Binder design against an Immunity protein 35 domain-containing protein

The target is an Immunity protein 35 domain-containing protein from Hyphomicrobiales.

Target sequence: MDVHNAAEAETIFRTKFLSTLKHDFVVLETQEHDFGWVFLYTTRRYVETKDPSTLVPGSGPVVVLRNGDVVPLTTSAPPDMAIAAFEADWRKAQGR

Starting minibinder sequence: MKEKELEKEIKEALEAWKNGEITSEEFHKRIKKIIRKYGVEAVIKAYEKVAAEYVKKHGAPNLPPPPQNPDMTIKEYIKFIYEEVKKENQ

This is the structural model for those sequences.
Amino acid sequence: MDVHNAAEAETIFRTKFLSTLKHDFVVLETQEHDFGWVFLYTTRRYVETKDPSTLVPGSGPVVVLRNGDVVPLTTSAPPDMAIAAFEADWRKAQGR
Amino acid sequence: MKEKELEKEIKEALEAWKNGEITSEEFHKRIKKIIRKYGVEAVIKAYEKVAAEYVKKHGAPNLPPPPQNPDMTIKEYIKFIYEEVKKENQ
């Protein structure tokens, strides 16, 4: 199924990825790329309270591809580096 | 003074990860050493304080993850590492 915009991508992100986690997460940032959309997220409790005890450190970036596939990115590196590495791999797979 | 030294060690490890100088695995190893030096309860308290400052400074709540279970709070993560430290000392 083709994904046409950030709102459709976010619905997929929420229903296919966030729904599998035990904490209540909200989207902080959405980035559009040639390959699709990157979501950054954190707990609702942290957004509302700024209480560091509510942070979940492993909240790495997640990609929703334009074909609807959901790809959690590596958390070994900080998010900007993980996104850059994913984009490079994606472009290579496109034959470019 | 020991509290300030502890916070400095944690902050340095977080900044090293943020800058791409160490991986989350290397960060995890540094946290193990810090727990051995200062004790688990002190590290939980210090890490939460430093993490709040880190998130404010960088504008993003992304911190180095636990290796296998990303759905952990800071307290859960530090206690998980402490259990690893106990097993390694047997």

All structures and binding effects here are computed, not measured, and may be mistaken.

Design 1. With p.Asp71Asn, the predicted effect is neutral. In a binder loop, Asp71 lies against target Lys22 and hydrogen-bonds to its backbone and to target His23. The uncharged asparagine keeps only a bond from its own backbone to His23, so the acid's contacts seem dispensable. The starting sequence remains the running best.

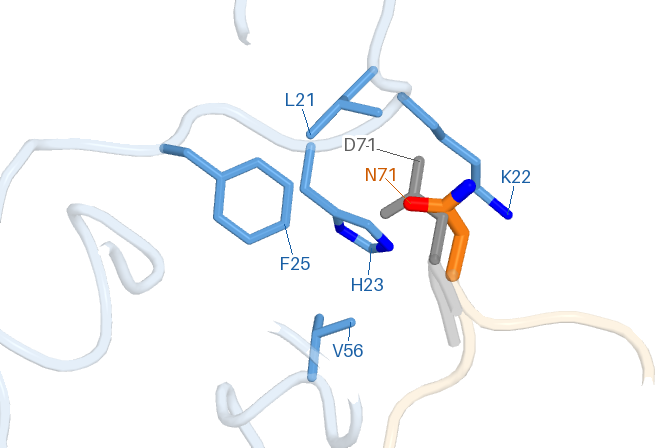
The p.Asp71Asn site near target Lys22 and His23, with the old side chain gray, the new one orange and target residues blue. Only one of the repeated predictions is pictured each time, with dashes for its possible hydrogen bonds; the text goes by what most predictions agree on, which may be fewer bonds.

Design 2. The pair p.Glu48Leu/p.Asp71Asn ranks better and becomes the running best. Position 48, in the binder's third helix, rests on target Pro52 and Ser53 before and after, but leucine plausibly suits the nonpolar proline ring better than a charged glutamate does. Asn71 contacts target Lys22 and His23. Binder Leu63 gains a backbone hydrogen bond with target Gly58, and binder Pro66 meets target Pro57. Since p.Asp71Asn alone is neutral, the leucine is the likely source of the gain.

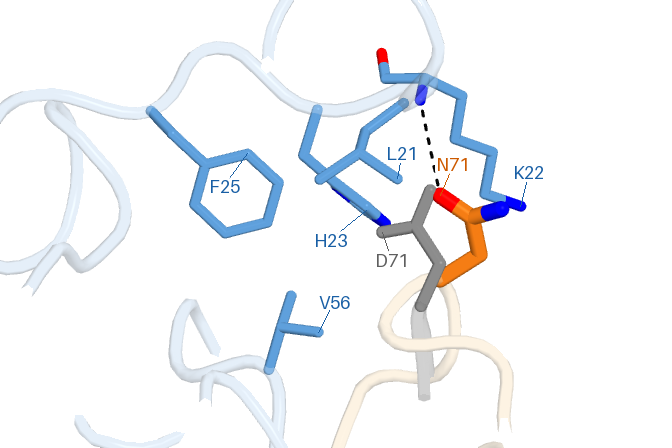
The p.Asp71Asn site in design 2, with target Leu21, Lys22 and His23.

Design 3. A large predicted loss follows p.Asn19Glu/p.Ile74Glu. Position 19, in the first helix, only grazes target Met81 with either side chain. Position 74, in the fourth helix, stays against target Leu55 and Pro57 and adds a backbone hydrogen bond with Leu55, but now places a charge on a hydrophobic patch. Despite some new packing elsewhere, binder Trp17 and Glu25 lose their hydrogen bonds to target Ser76, and binder Leu48 leaves target Pro52. Glu74 is the natural suspect, though it is not tested alone.

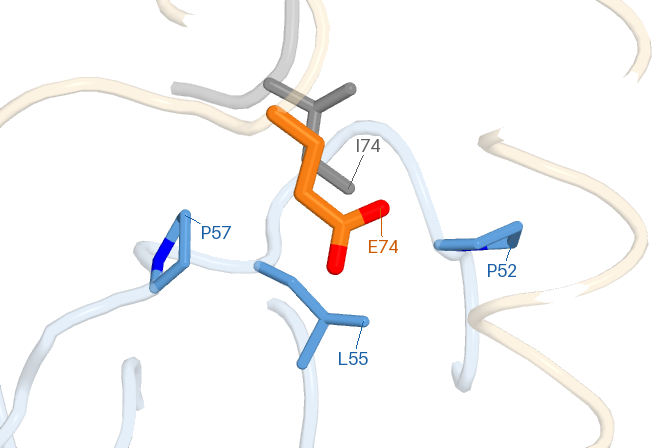
The p.Ile74Glu site, with target Pro52, Leu55 and Pro57.

Design 4. The calculation strongly disfavors p.Glu25Asp/p.Ile74Tyr. In the running best, Glu25 in the second helix hydrogen-bonds to target Ser76, and Ile74 sits on target Leu55 and Pro57. The variant cannot be placed reliably, so its contacts are unknown. Aspartate may be too short or tyrosine too bulky, and the two effects cannot be separated.

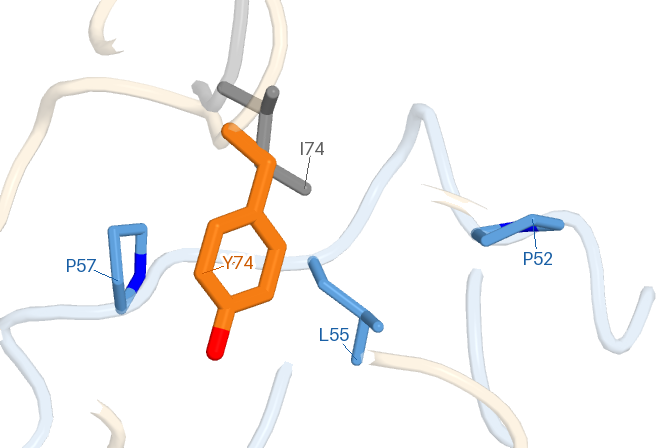
The p.Ile74Tyr site, with target Pro52, Leu55 and Pro57.

Design 5. On its own, p.Gly20Glu ranks far worse. Gly20 lies in the loop after the binder's first helix, at the fringe of target Pro78 and Met81, and the mutant has no dependable binding pose. Glycine can adopt backbone angles that other residues resist, so the turn may need it, or there may be little room for a side chain.

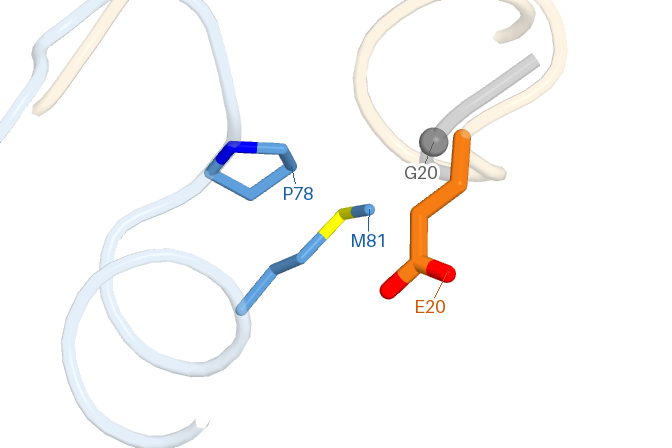
The p.Gly20Glu site, with target Pro78 and Met81.

Design 6. For p.Glu25Leu, the predicted effect is negative. Binder Glu25 accepts a hydrogen bond from target Ser76, whereas leucine has no polar group to offer and finds no lasting contact. This part of the target appears to want a polar partner.

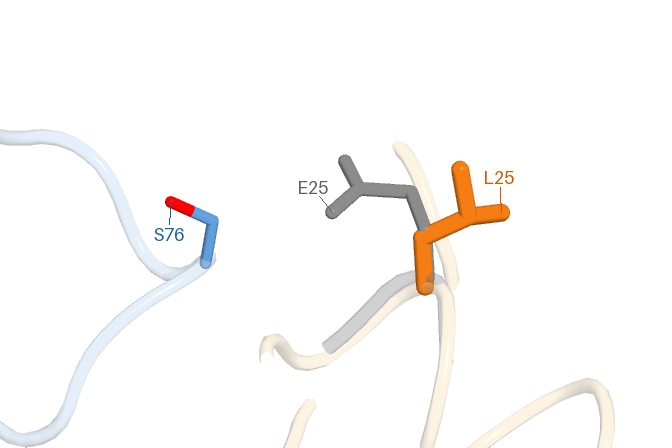
The p.Glu25Leu site, with target Ser76.

Design 7. The modelled interface deteriorates with p.Val55Asp/p.Asn71Ile, and the binder settles into a different pose. Val55, in the third helix, lies on target Tyr46, but its replacement hydrogen-bonds to target Thr74, Thr75 and Ser76. Position 71 leaves target Lys22 and His23 and, as isoleucine, lands on target Tyr46 and Leu55. Exchanging polar and nonpolar character at both sites may encourage this rearrangement, although neither mutation is isolated.

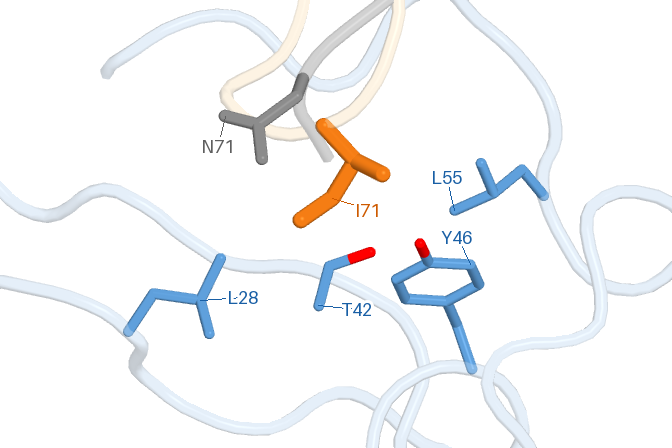
The p.Asn71Ile site, with target Leu28, Thr42, Tyr46 and Leu55 and the old binder laid onto the new pose.

Design 8. With p.Pro65Ser comes a large predicted gain, and this design becomes the running best. In the long loop between the binder's third and fourth helices, Pro65 touches target Thr75, while Ser65 lies against target Pro57. Binder Pro66 gives up its own contact with Pro57, and the backbone bond between binder Leu63 and target Gly58 disappears. These contacts hardly explain so large a gain. Removing a rigid ring from a run of prolines may let the loop fit more comfortably.

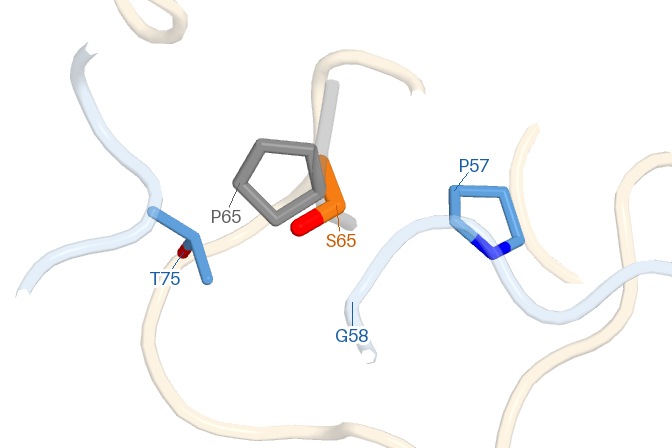
The p.Pro65Ser site, with target Pro57, Gly58 and Thr75.

Design 9. The combination p.Pro70Leu/p.Thr73Phe ranks much worse. Both positions lie in the binder's long loop, where Pro70 rests on target Leu21 and Gly58, and Thr73 skims target His23, Ser53, Leu55 and Pro57. No reliable pose emerges for the variant. The larger hydrophobic side chains may crowd the surface or reshape the loop, but the blame cannot be assigned to either.

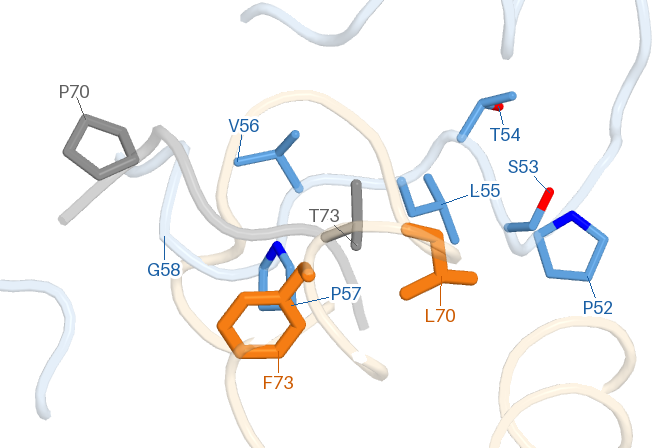
The p.Pro70Leu/p.Thr73Phe sites along target Pro52 to Gly58, with the variant laid onto the earlier design's pose.

Design 10. The predicted effect of p.Lys18Met is strongly negative. Either side chain, in the binder's first helix, only brushes target Pro78 and Met81, and farther away binder Asn62 loses its hydrogen bond to the backbone of target Ser59. That seems too little to account for the loss. One possibility is that lysine's positive charge complements the nearby target Asp80.

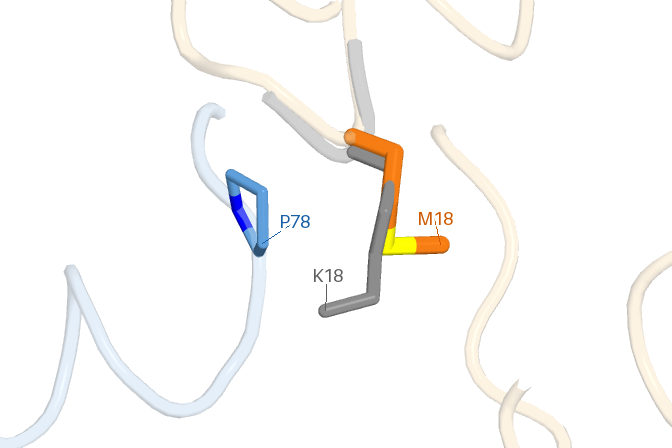
The p.Lys18Met site, with target Pro78.

Design 11. The triple mutation p.Ala52Gly/p.Asn62Arg/p.Pro70Lys ranks about level with the running best and is not kept. Arg62, in the long loop, stays on target Pro79 and trades the hydrogen bond to target Ser59 for salt bridges with target Glu29 and Asp80. Gly52, in the third helix, loses most of alanine's contact with target Pro52, and Lys70 gives up proline's packing on target Leu21 and Gly58. Among other shifts, binder Trp17 loses its bond to target Ser76. Gains and losses may cancel, and proline is evidently not essential at position 70 in this combination.

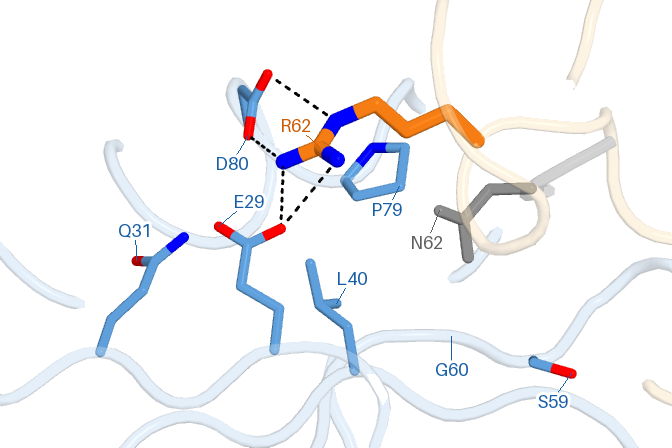
The p.Asn62Arg site, with target Glu29, Ser59, Pro79 and Asp80.

Design 12. The calculation disfavors p.His28Glu/p.Pro61Gly. Position 28, in the binder's second helix, has no stable target contact either way. In the long loop, Pro61 lies on target Leu28 and Thr42, whereas glycine makes only glancing contacts. Binder Trp17 and Ser24 lose hydrogen bonds to target Ser76, and binder Asn62 loses its bond to target Ser59. New contacts, including a salt bridge from binder Lys18 to target Asp80, do not compensate. Losing proline's packing and stiffness is the likelier cause, though it is not isolated.

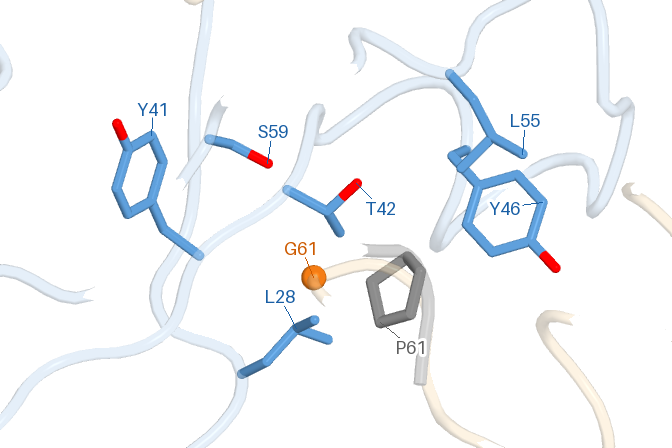
The p.Pro61Gly site, with target Leu28, Tyr41, Thr42 and Ser59.

Design 13. With p.Ser24Glu, the modelled interface deteriorates sharply. Ser24, in the binder's second helix, bonds through its hydroxyl to the backbone of target Thr75 and Ser76, and through its own backbone to Ser76. Glutamate still touches Ser76 but makes none of these bonds, probably because it is too long and cannot donate a hydrogen bond as serine does. Binder Pro70 and Asn71 also lose contact with target Leu21 and Lys22, respectively.

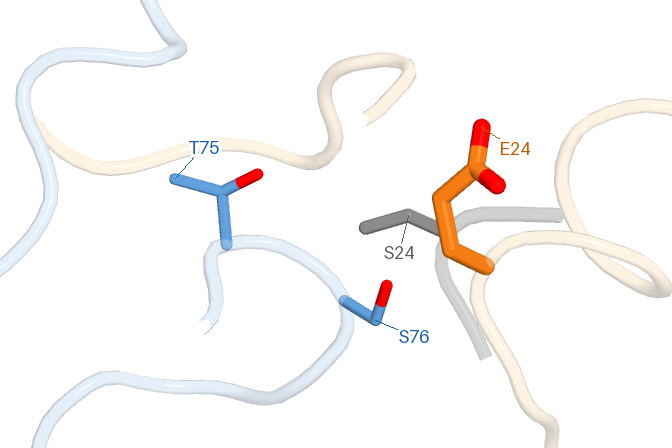
The p.Ser24Glu site, with target Thr75 and Ser76.

Design 14. The mutation p.Pro67Ile is favored by the calculation and joins the running best. This loop position remains peripheral, with proline grazing target Thr75 and isoleucine grazing both Thr75 and target Gly58. Elsewhere, binder Leu63 gains packing on target Leu55 and recovers its backbone bond with Gly58, while binder Glu76 forms a salt bridge with target Lys22. The benefit therefore seems indirect, perhaps another easing of the proline-rich loop.

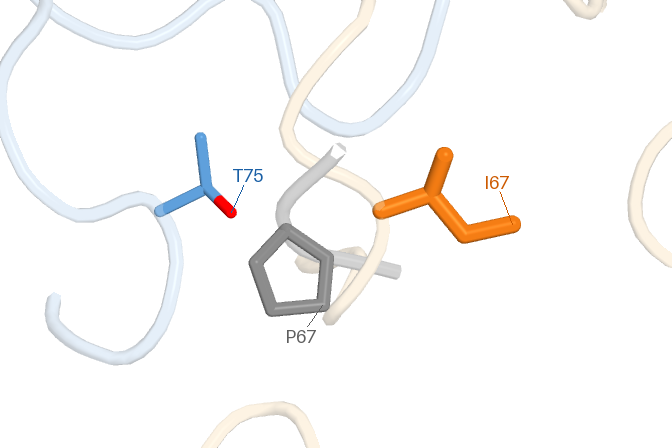
The p.Pro67Ile site, with target Thr75.

Design 15. For p.Asn69Ser, the predicted effect is negligible, and the running best stands. Both small polar residues sit in the binder's long loop at the edge of target Leu21, so little seems to depend on the choice. Binder Tyr77 loses its contact with target Pro57 at no evident cost.

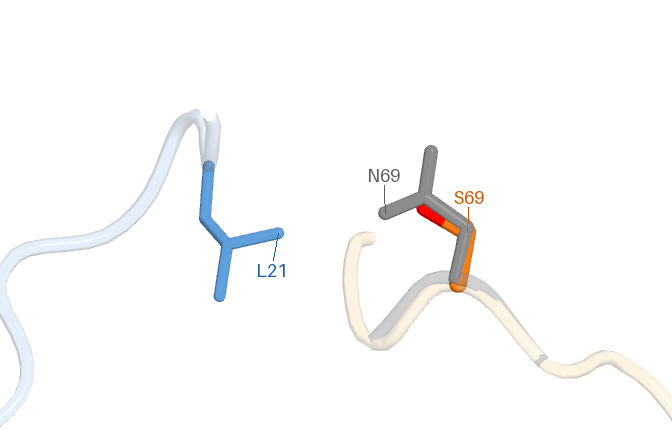
The p.Asn69Ser site, with target Leu21.

Design 16. The pair p.Gly20Lys/p.Tyr77Trp brings a large predicted loss. Where Gly20 hardly reaches target Met81, lysine lies on Met81 and target Pro78 and forms a salt bridge with target Asp80. In the fourth helix, Trp77 fails to keep tyrosine's contact with target Pro57. Binder Ile67 gains a backbone bond to target Thr75, while binder Leu63 loses its bond with target Gly58. Designs with either charge at position 20 fare badly, which suggests a need for glycine, although tryptophan may contribute here.

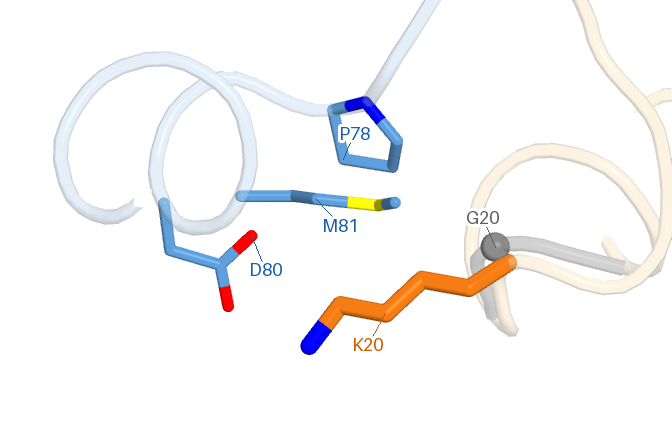
The p.Gly20Lys site, with target Pro78, Asp80 and Met81.

Design 17. With p.Met1Ser/p.His58Tyr/p.Ala60Pro, the modelled interface improves, and all three mutations are kept. Position 1, at the binder's amino terminus, and position 58, in its third helix, have no sustained target contact before or after. Ala60 has none either, but Pro60 nestles against target Leu28, Thr42, Tyr46 and Leu55. Binder Pro61 cedes its contacts with Thr42 and Tyr46, binder Val55 gains target Leu55, and binder Asn62 loses its bond to target Ser59. A proline ring covering this largely nonpolar patch is the most plausible explanation, but it is not tested alone.

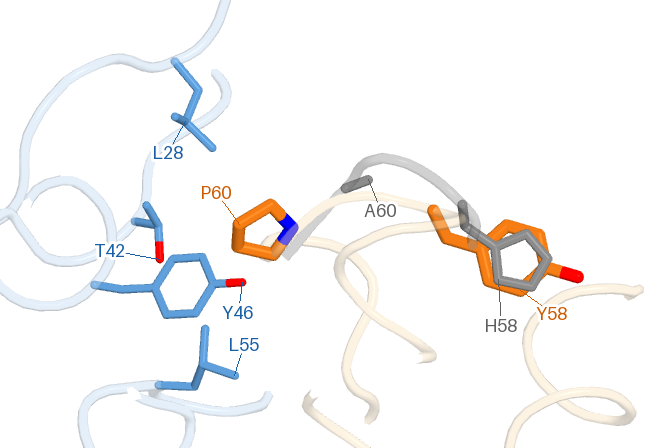
The p.Ala60Pro and p.His58Tyr sites, with target Leu28, Thr42, Tyr46 and Leu55 and the old binder laid onto the new pose.

Design 17 is the best overall. It ranks far better than the start, has a confidently predicted interface, and carries p.Met1Ser/p.Glu48Leu/p.His58Tyr/p.Ala60Pro/p.Pro65Ser/p.Pro67Ile/p.Asp71Asn.

Final sequence: SKEKELEKEIKEALEAWKNGEITSEEFHKRIKKIIRKYGVEAVIKAYLKVAAEYVKKYGPPNLPSPIQNPNMTIKEYIKFIYEEVKKENQ

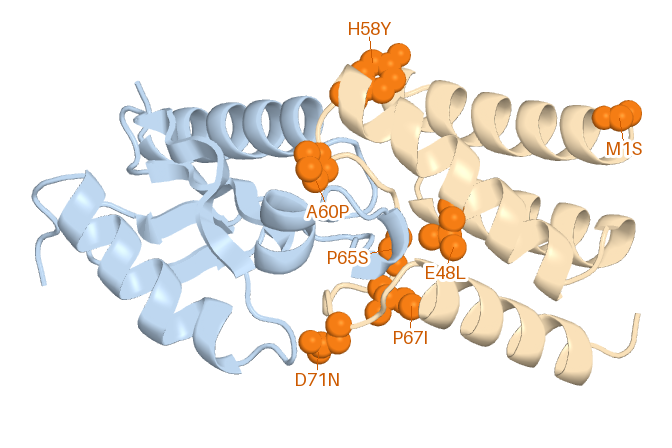
The whole final complex, with the target pale blue, the binder pale orange and side chains that differ from the start as orange spheres.

The predictions favor a binder that covers the target's nonpolar patches with compact hydrophobic side chains. Binder Leu48 and Ala52 cover target Pro52, and binder Leu63 and Ile74 cover target Leu55 and Pro57. Binder Val55, Pro60 and Pro61 share the surface formed by target Leu28, Thr42, Tyr46 and Leu55.

Around target Thr75 and Ser76, the calculation favors well-fitted polar groups: a small hydroxyl at binder position 24 and a hydrogen-bond acceptor such as glutamate at 25. Binder Trp17 and Gln68 add hydrogen bonds there, with Trp17 also resting on target Ala77 and Pro78. Binder Lys18 pairs with target Asp80 in the final model, and either asparagine or aspartate suits binder position 71, beside target Lys22 and His23. The long loop ranks better with serine at 65 and isoleucine at 67 than with prolines.

The predictions argue against replacing binder Gly20 with a charged residue, putting a long acid at 24, or making 18 or 25 hydrophobic. Evidence from combined mutations also cautions against acids at binder positions 55 and 74, added bulk at 73 and 74, and glycine at 61. A new salt bridge is not enough by itself to make a design rank better.